Designing a nanobody against a bacterial four helix bundle protein

The starting design was a nanobody that lay against helices and a loop of a bacterial four helix bundle protein, using its framework as well as CDR2 and CDR3. All structures were predicted, and the binding outcomes came from scoring their interfaces, with nothing measured.

Target sequence, possibly one domain of the protein: MKRQSDENNPVLTKSYDFALKIIEVYKILSDNKEYVLSKQVLRSGTSIGANVEEGIGGHTLRDFAAKFSIAYKEARESKYWLRLLRDSNYLKPEIANTRINDCEELIRLIGAILRTTKQKIADEEKKKNTKNTE

Starting binder: EVQLVESGGGLVQTGGSLRLSCTASGSISSFINMGWYRQVPGTQYELVAGIILGDITHYEDSVKGRFTISRDNAKNTLYLQMNSLKPEDTGMYYCAGDSRSGSSTSWGQGTQVTVSS

Here is the predicted structure of the unmutated complex.
């Protein structure tokens, strides 16, 4: 299996860039004395890339799928917090909508990777079961 | 539950310095974010200084350049060095830590800082 360098791997690059943008969002919200939802989005938004890194560093397809499944859930949670922050007027729509679009891109990218990975795992299980019945 | 206990508050003259300490009953690495908050009577709590995601510092504008947050993981202690103190810095100072699981915050009981003119 061919491994991309970190600079050429879109899921690594995009999730890291998103984490940097979420840190900026946290600072804006903290400066406006919002300390509750800002911490929620900080945790979920930076966890996407952390789980992507752990998945890529894993040794098996199952470890990879487990970590990317967590990253997917964190991306969906982050979108939820950003929508709340926008709709509650804590975060200007210009900023929030851009971050929501970034988050949706990550959801699509990680989702596609998961579908491929789960198919590979299923194919490996099918090969094992066919070999055992022969 | 990790407990947080503040110390180091007191009475100080304008221009003076204080160092606040916040000692944890367990490992402070169990917190993803830690910070110092203060409450001046008649106002809401405000974040004074924080260490977020284990490493990134953030300061409220009025304390930048005067206050320094730091931590010592081996001693399970968070510090706030406060220099060039002003009467406006008077208030109750609380240490807080956010759990890695996301939704809970541990708070200390607070230490009083009073800056006289």

Residues were numbered sequentially along each chain, without an antibody scheme. In the binder's framework, Tyr37 and Leu47 rested on target Tyr35, while Gln44 and Glu46 met target Lys33, the glutamate through a salt bridge. In CDR2, Ile52 and Leu53 together covered target Ile23, Tyr26, Leu42 and Thr46, and His58 lay against target Lys27 and hydrogen-bonded to Asp31. Target Lys39 formed a hydrogen bond with binder Tyr37 and a salt bridge with Asp98 in CDR3.

1. G54R + R100K gave stronger predicted binding and became the running best. Binder position 54 in CDR2 had no lasting contact before or after, and Lys100 in CDR3 only grazed target Arg43, as the arginine had. Elsewhere, binder Tyr45 gained packing against target Tyr35, and binder Ile56 against target Ile23. The benefit may have been indirect, and neither substitution could be credited alone.

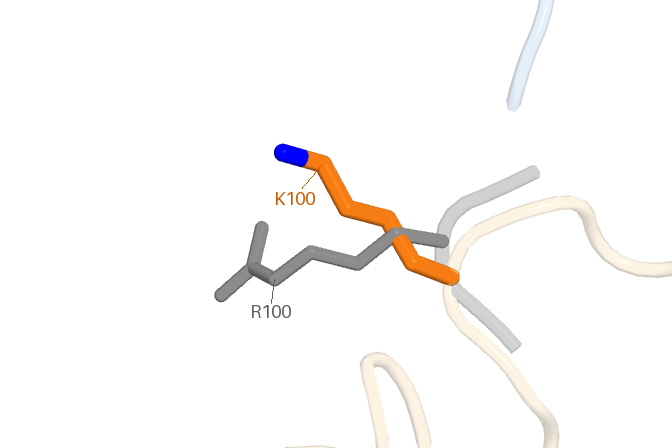
R100K is shown with the old side chain gray and the new one orange; target residues, blue in other close-ups, are too distant to be drawn. In every panel, a dashed line is a polar contact in that particular model; the discussion ignores those that don't recur across predictions.

2. With N33L, predicted affinity was higher, and the substitution was carried forward. In CDR1, Asn33 had only brushed target Leu42, whereas leucine settled against target Tyr26 and Lys39. A nonpolar side chain probably suited the aromatic ring and the lysine's hydrocarbon stem. Binder Ile32 also gained target Arg43, and binder Ile52 gained target Ile23 and Lys27, although the neighbouring Leu53 lost its packing.

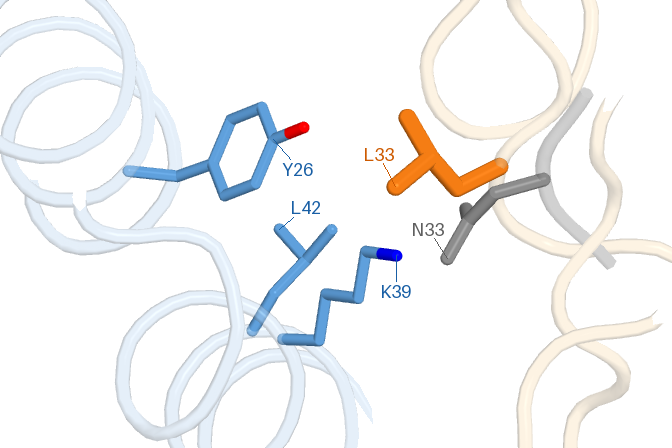
N33L is shown with target Tyr26, Lys39 and Leu42.

3. I32H + L33T was inferior to the running best by the score. Binder position 32 traded contact with target Arg43 for packing on Leu42 and a hydrogen bond to Thr46. The shorter, more polar Thr33 lost target Tyr26 and Lys39, and binder Ile52 and Thr105 lost contacts too. These losses plausibly outweighed the new hydrogen bond.

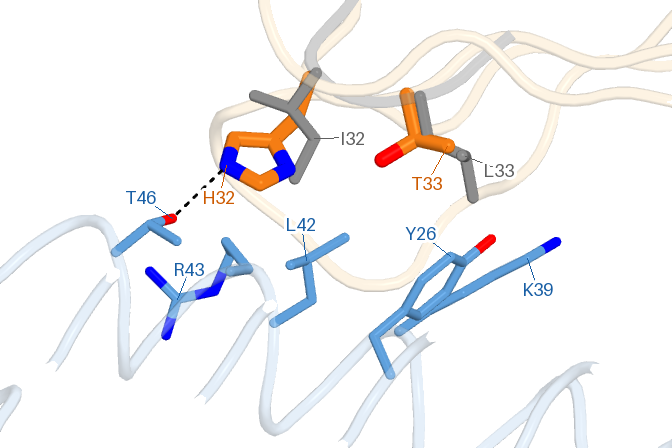
I32H + L33T appears beside target Tyr26, Lys39, Leu42, Arg43 and Thr46.

4. H58F + T105D was predicted to weaken binding greatly. Binder Phe58 lay against target Tyr26 and Lys27 but could not make histidine's hydrogen bond to Asp31. In CDR3, Asp105 replaced threonine's hydrogen bond to target Lys39 with a salt bridge. Losing the Asp31 bond may have been costly, as may adding a second acid to a lysine already paired with binder Asp98.

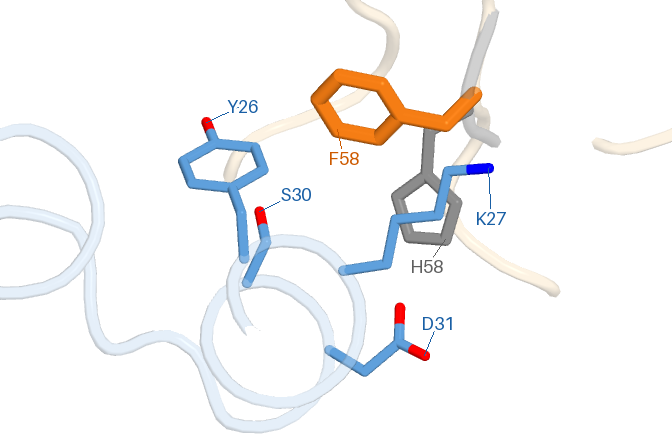
H58F is shown with target Tyr26, Lys27, Ser30 and Asp31.

5. After D98Y, predicted binding was far weaker. Binder Asp98 had both packed against target Lys39 and paired with its positive charge. The variant could not be placed reliably, so its contacts were unknown. This single substitution showed that the position mattered, probably because a bulky, neutral ring could not replace the small acid.

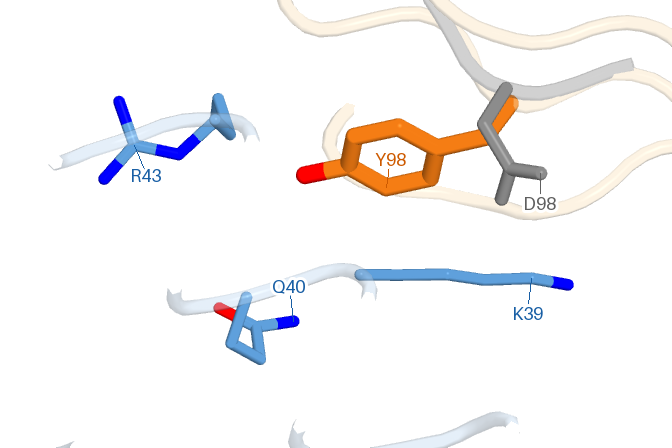
D98Y is overlaid on the earlier design's pose, with target Lys39, Gln40 and Arg43.

6. L33H left predicted affinity much lower. Binder His33 stayed against target Tyr26 and added a hydrogen bond to it, but lost leucine's contact with Lys39. The hydrogen bonds from binder His58 to target Asp31 and from binder Thr105 to target Lys39 also disappeared. The polar ring seemed to gain one bond at the expense of the surrounding fit.

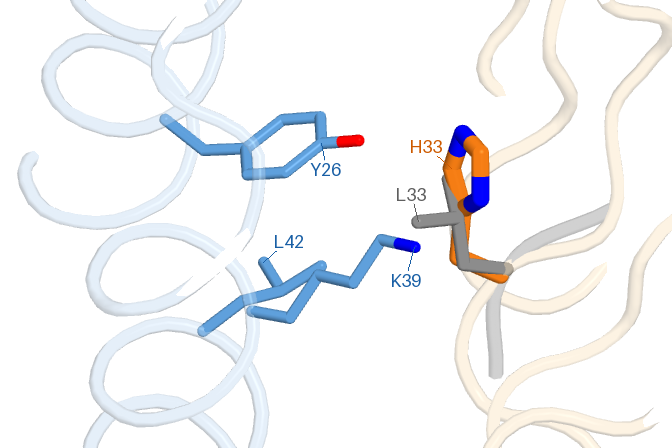
L33H appears with target Tyr26, Lys39 and Leu42.

7. L33F + D98R proved far inferior by the score. Binder Leu33 and Asp98 had both touched target Lys39, and no dependable pose emerged once they were replaced. Arginine put a positive charge where an acid had met that lysine, making repulsion a reasonable explanation, though the phenylalanine could also have contributed.

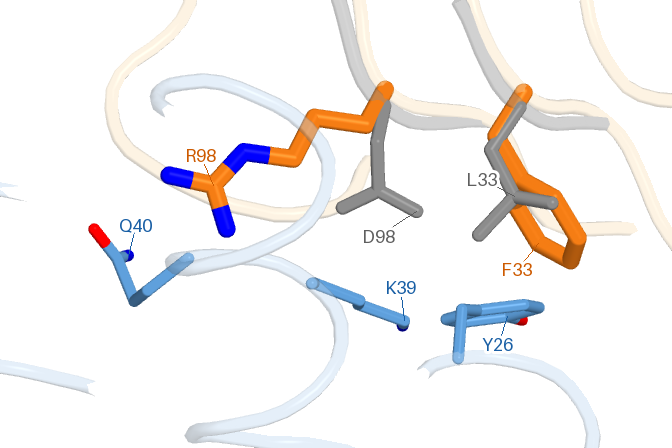
L33F + D98R is laid onto the earlier design's pose, beside target Tyr26, Lys39 and Gln40.

8. For D98R + T105A, predicted binding was much weaker. The pair removed two polar partners of target Lys39: the carboxylate of binder Asp98 and the hydroxyl of binder Thr105. That loss was the likely cause, but the variant's placement was too uncertain to reveal new contacts.

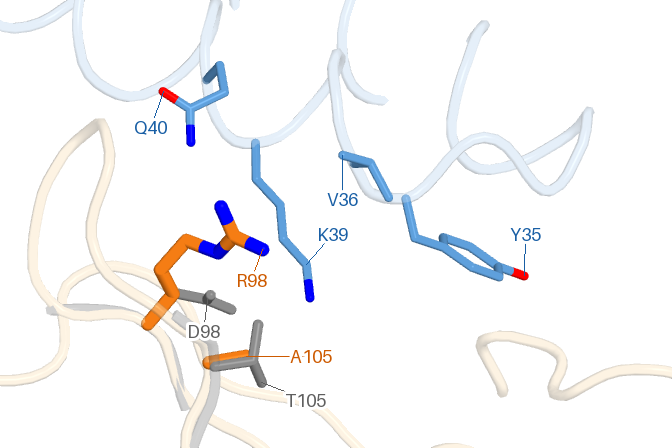
D98R + T105A is overlaid on the earlier design's pose, with target Tyr35, Val36, Lys39 and Gln40.

9. K100L was predicted to weaken binding. Lysine and leucine at this binder position both made only glancing contact with target Arg43 and Ser47, so the contacts did not explain the result. A nonpolar side chain may simply have suited those polar surroundings less well.

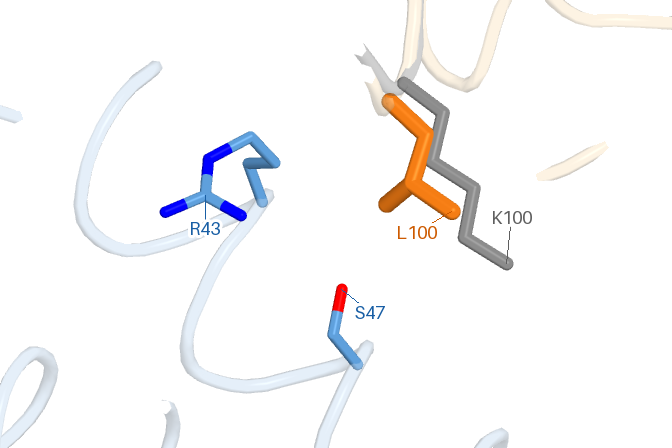
K100L is shown near target Arg43 and Ser47.

10. I52L + L53F had lower predicted affinity than the running best. Binder Leu52 kept target Ile23 and Leu42 but lost Tyr26 and Lys27. Binder Phe53 merely brushed target Tyr16, where leucine had brushed Ile23 and Thr46. Isoleucine and leucine differ only in branching, so shape may have mattered at position 52, although that substitution was never tried alone.

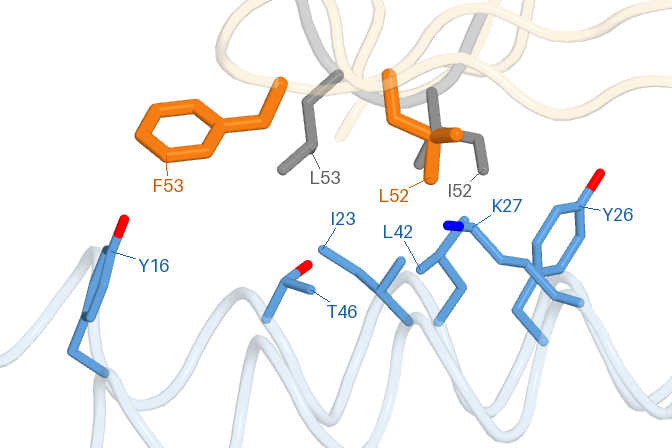
I52L + L53F appears with target Tyr16, Ile23, Tyr26, Lys27, Leu42 and Thr46.

11. D98E was inferior by the score. Binder Glu98 preserved both the packing and the salt bridge with target Lys39, so no lost contact accounted for the decline. The penalty was smaller than with tyrosine, suggesting that the negative charge helped but that glutamate's extra methylene fitted less comfortably.

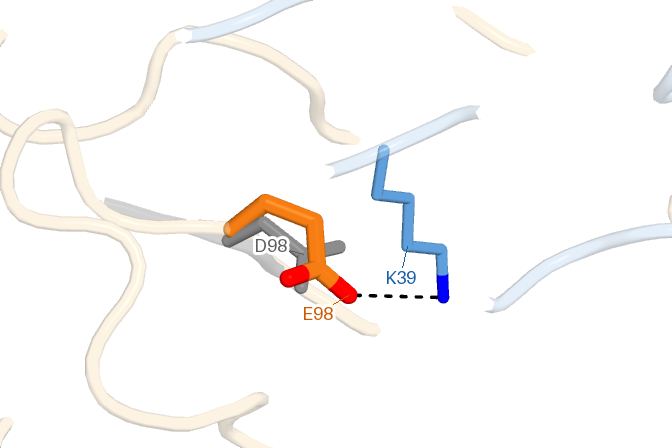
D98E is shown with target Lys39.

12. D98K + K100N made predicted affinity far lower. The binder gave up its salt bridge to target Lys39, along with a lysine that had skimmed target Arg43 and Ser47, and no trustworthy pose was found. Charge reversal at position 98 was the likelier cause, in line with the arginine variants, though Asn100 could not be excluded.

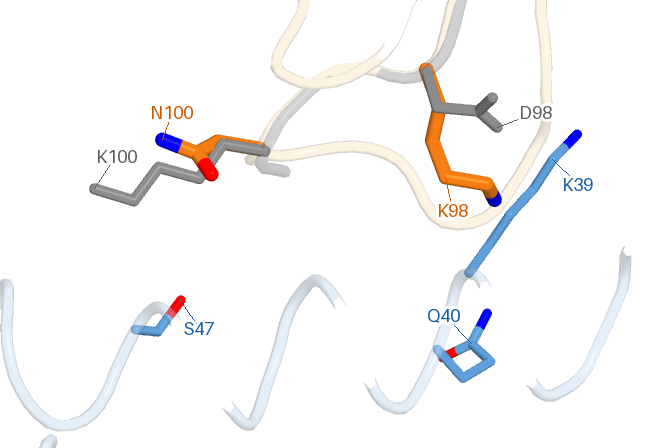
D98K + K100N is laid onto the earlier design's pose, with target Lys39, Gln40 and Ser47.

13. With I56M + T105Q, predicted binding was weaker. Binder Met56 rested on target Ile23 just as isoleucine had, while Gln105 scarcely reached target Lys39 and lacked threonine's hydrogen bond. The longer glutamine perhaps positioned its polar group poorly, although a cost from the flexible methionine remained possible.

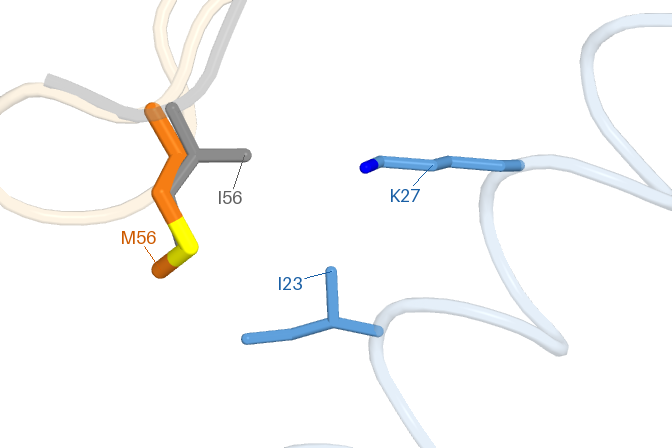
I56M appears beside target Ile23 and Lys27.

14. I32F + K100R was predicted to strengthen binding and became the running best. Binder Phe32 kept target Arg43 and extended to Leu42, and binder Leu53 regained target Thr46. Where Lys100 had made little contact, Arg100 hydrogen-bonded to target Thr46, Ser47 and the backbone of Arg43, as suited a side chain with several donors. The same arginine had made none of these bonds in the starting design, so they probably depended on the other substitutions.

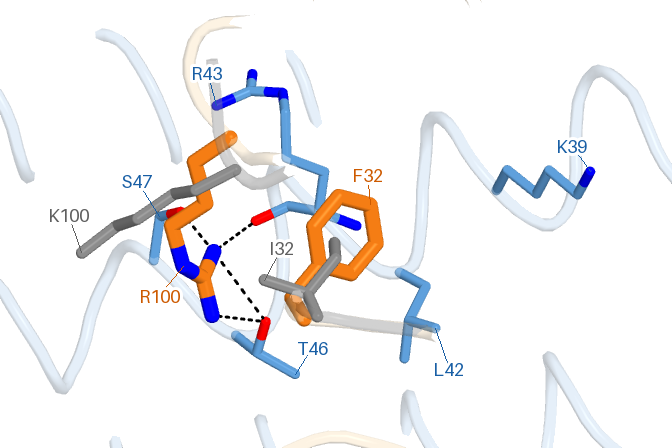
I32F + K100R is shown with target Lys39, Leu42, Arg43, Thr46 and Ser47.

15. F32L + L33F was far inferior to the new running best by the score. Binder Leu32 retained target Leu42 and Arg43, but Phe33 held only target Tyr26, losing Lys39 and Leu42. Binder Tyr45, Ile52 and Leu53 also lost packing. The resemblance to L33H suggested that a rigid ring fitted position 33 badly, though F32L may have shared the cost.

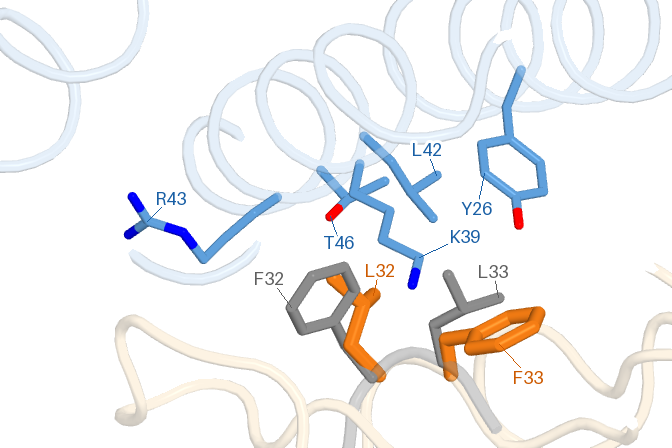
F32L + L33F appears with target Tyr26, Lys39, Leu42, Arg43 and Thr46.

16. L53K lowered predicted affinity and was not kept. Binder Leu53 had leaned on target Thr46, whereas lysine found no stable partner. Binder Glu46 gained packing against target Lys33, but binder Tyr45 lost target Tyr35 and binder Ile52 lost target Lys27. A charged side chain apparently offered little at the edge of this nonpolar patch.

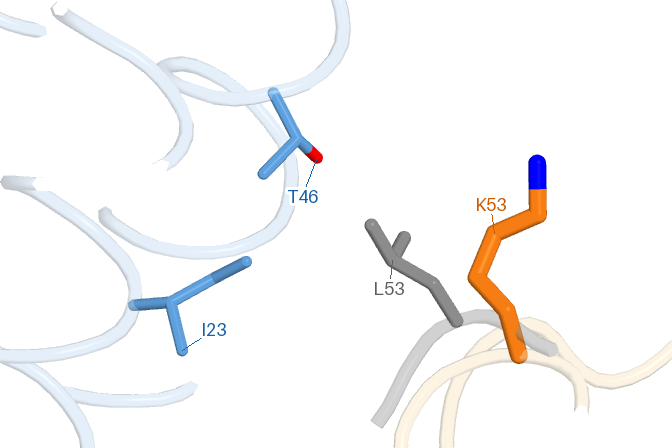
L53K is shown with target Ile23 and Thr46.

The best design overall came from round 14. It carried I32F + N33L + G54R relative to the start, with position 100 restored to arginine. Its predicted binding was far stronger than the starting design's, and its interface was modelled with confidence.

Final binder: EVQLVESGGGLVQTGGSLRLSCTASGSISSFFLMGWYRQVPGTQYELVAGIILRDITHYEDSVKGRFTISRDNAKNTLYLQMNSLKPEDTGMYYCAGDSRSGSSTSWGQGTQVTVSS

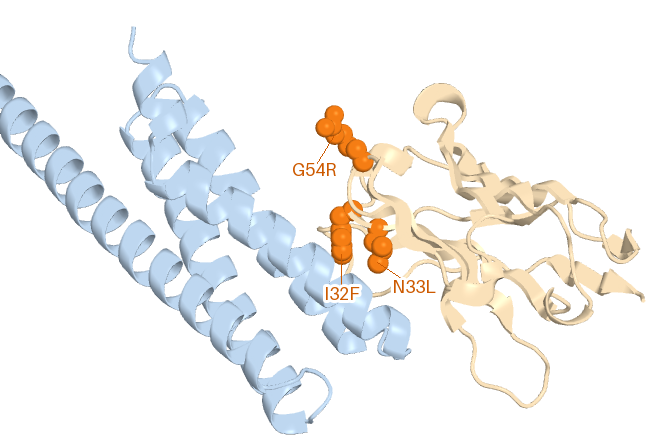
The whole final complex is shown with the target pale blue, the binder pale orange and side chains that differ from the start as orange spheres.

The predictions favored a binder that surrounded target Lys39 with a short acid at position 98, leucine at 33, and hydrogen bonds from Tyr37 and Thr105. The target surface around Ile23, Tyr26 and Leu42 suited nonpolar side chains, supplied by binder Phe32, Leu33, Ile52 and Ile56, with Leu53 alongside. At the polar edges, the favored design paired binder His58 with target Asp31, and binder Arg100 with target Thr46 and Ser47. The framework residues holding target Lys33 and Tyr35 were never varied.

The predictions argued most strongly against a bulky or positive residue at binder position 98 and a ring at 33, and less strongly against glutamate at 98, lysine at 53 and leucine at 100. Variants that added a polar bond while losing established contacts around Lys39 or Asp31 of the target also fared worse.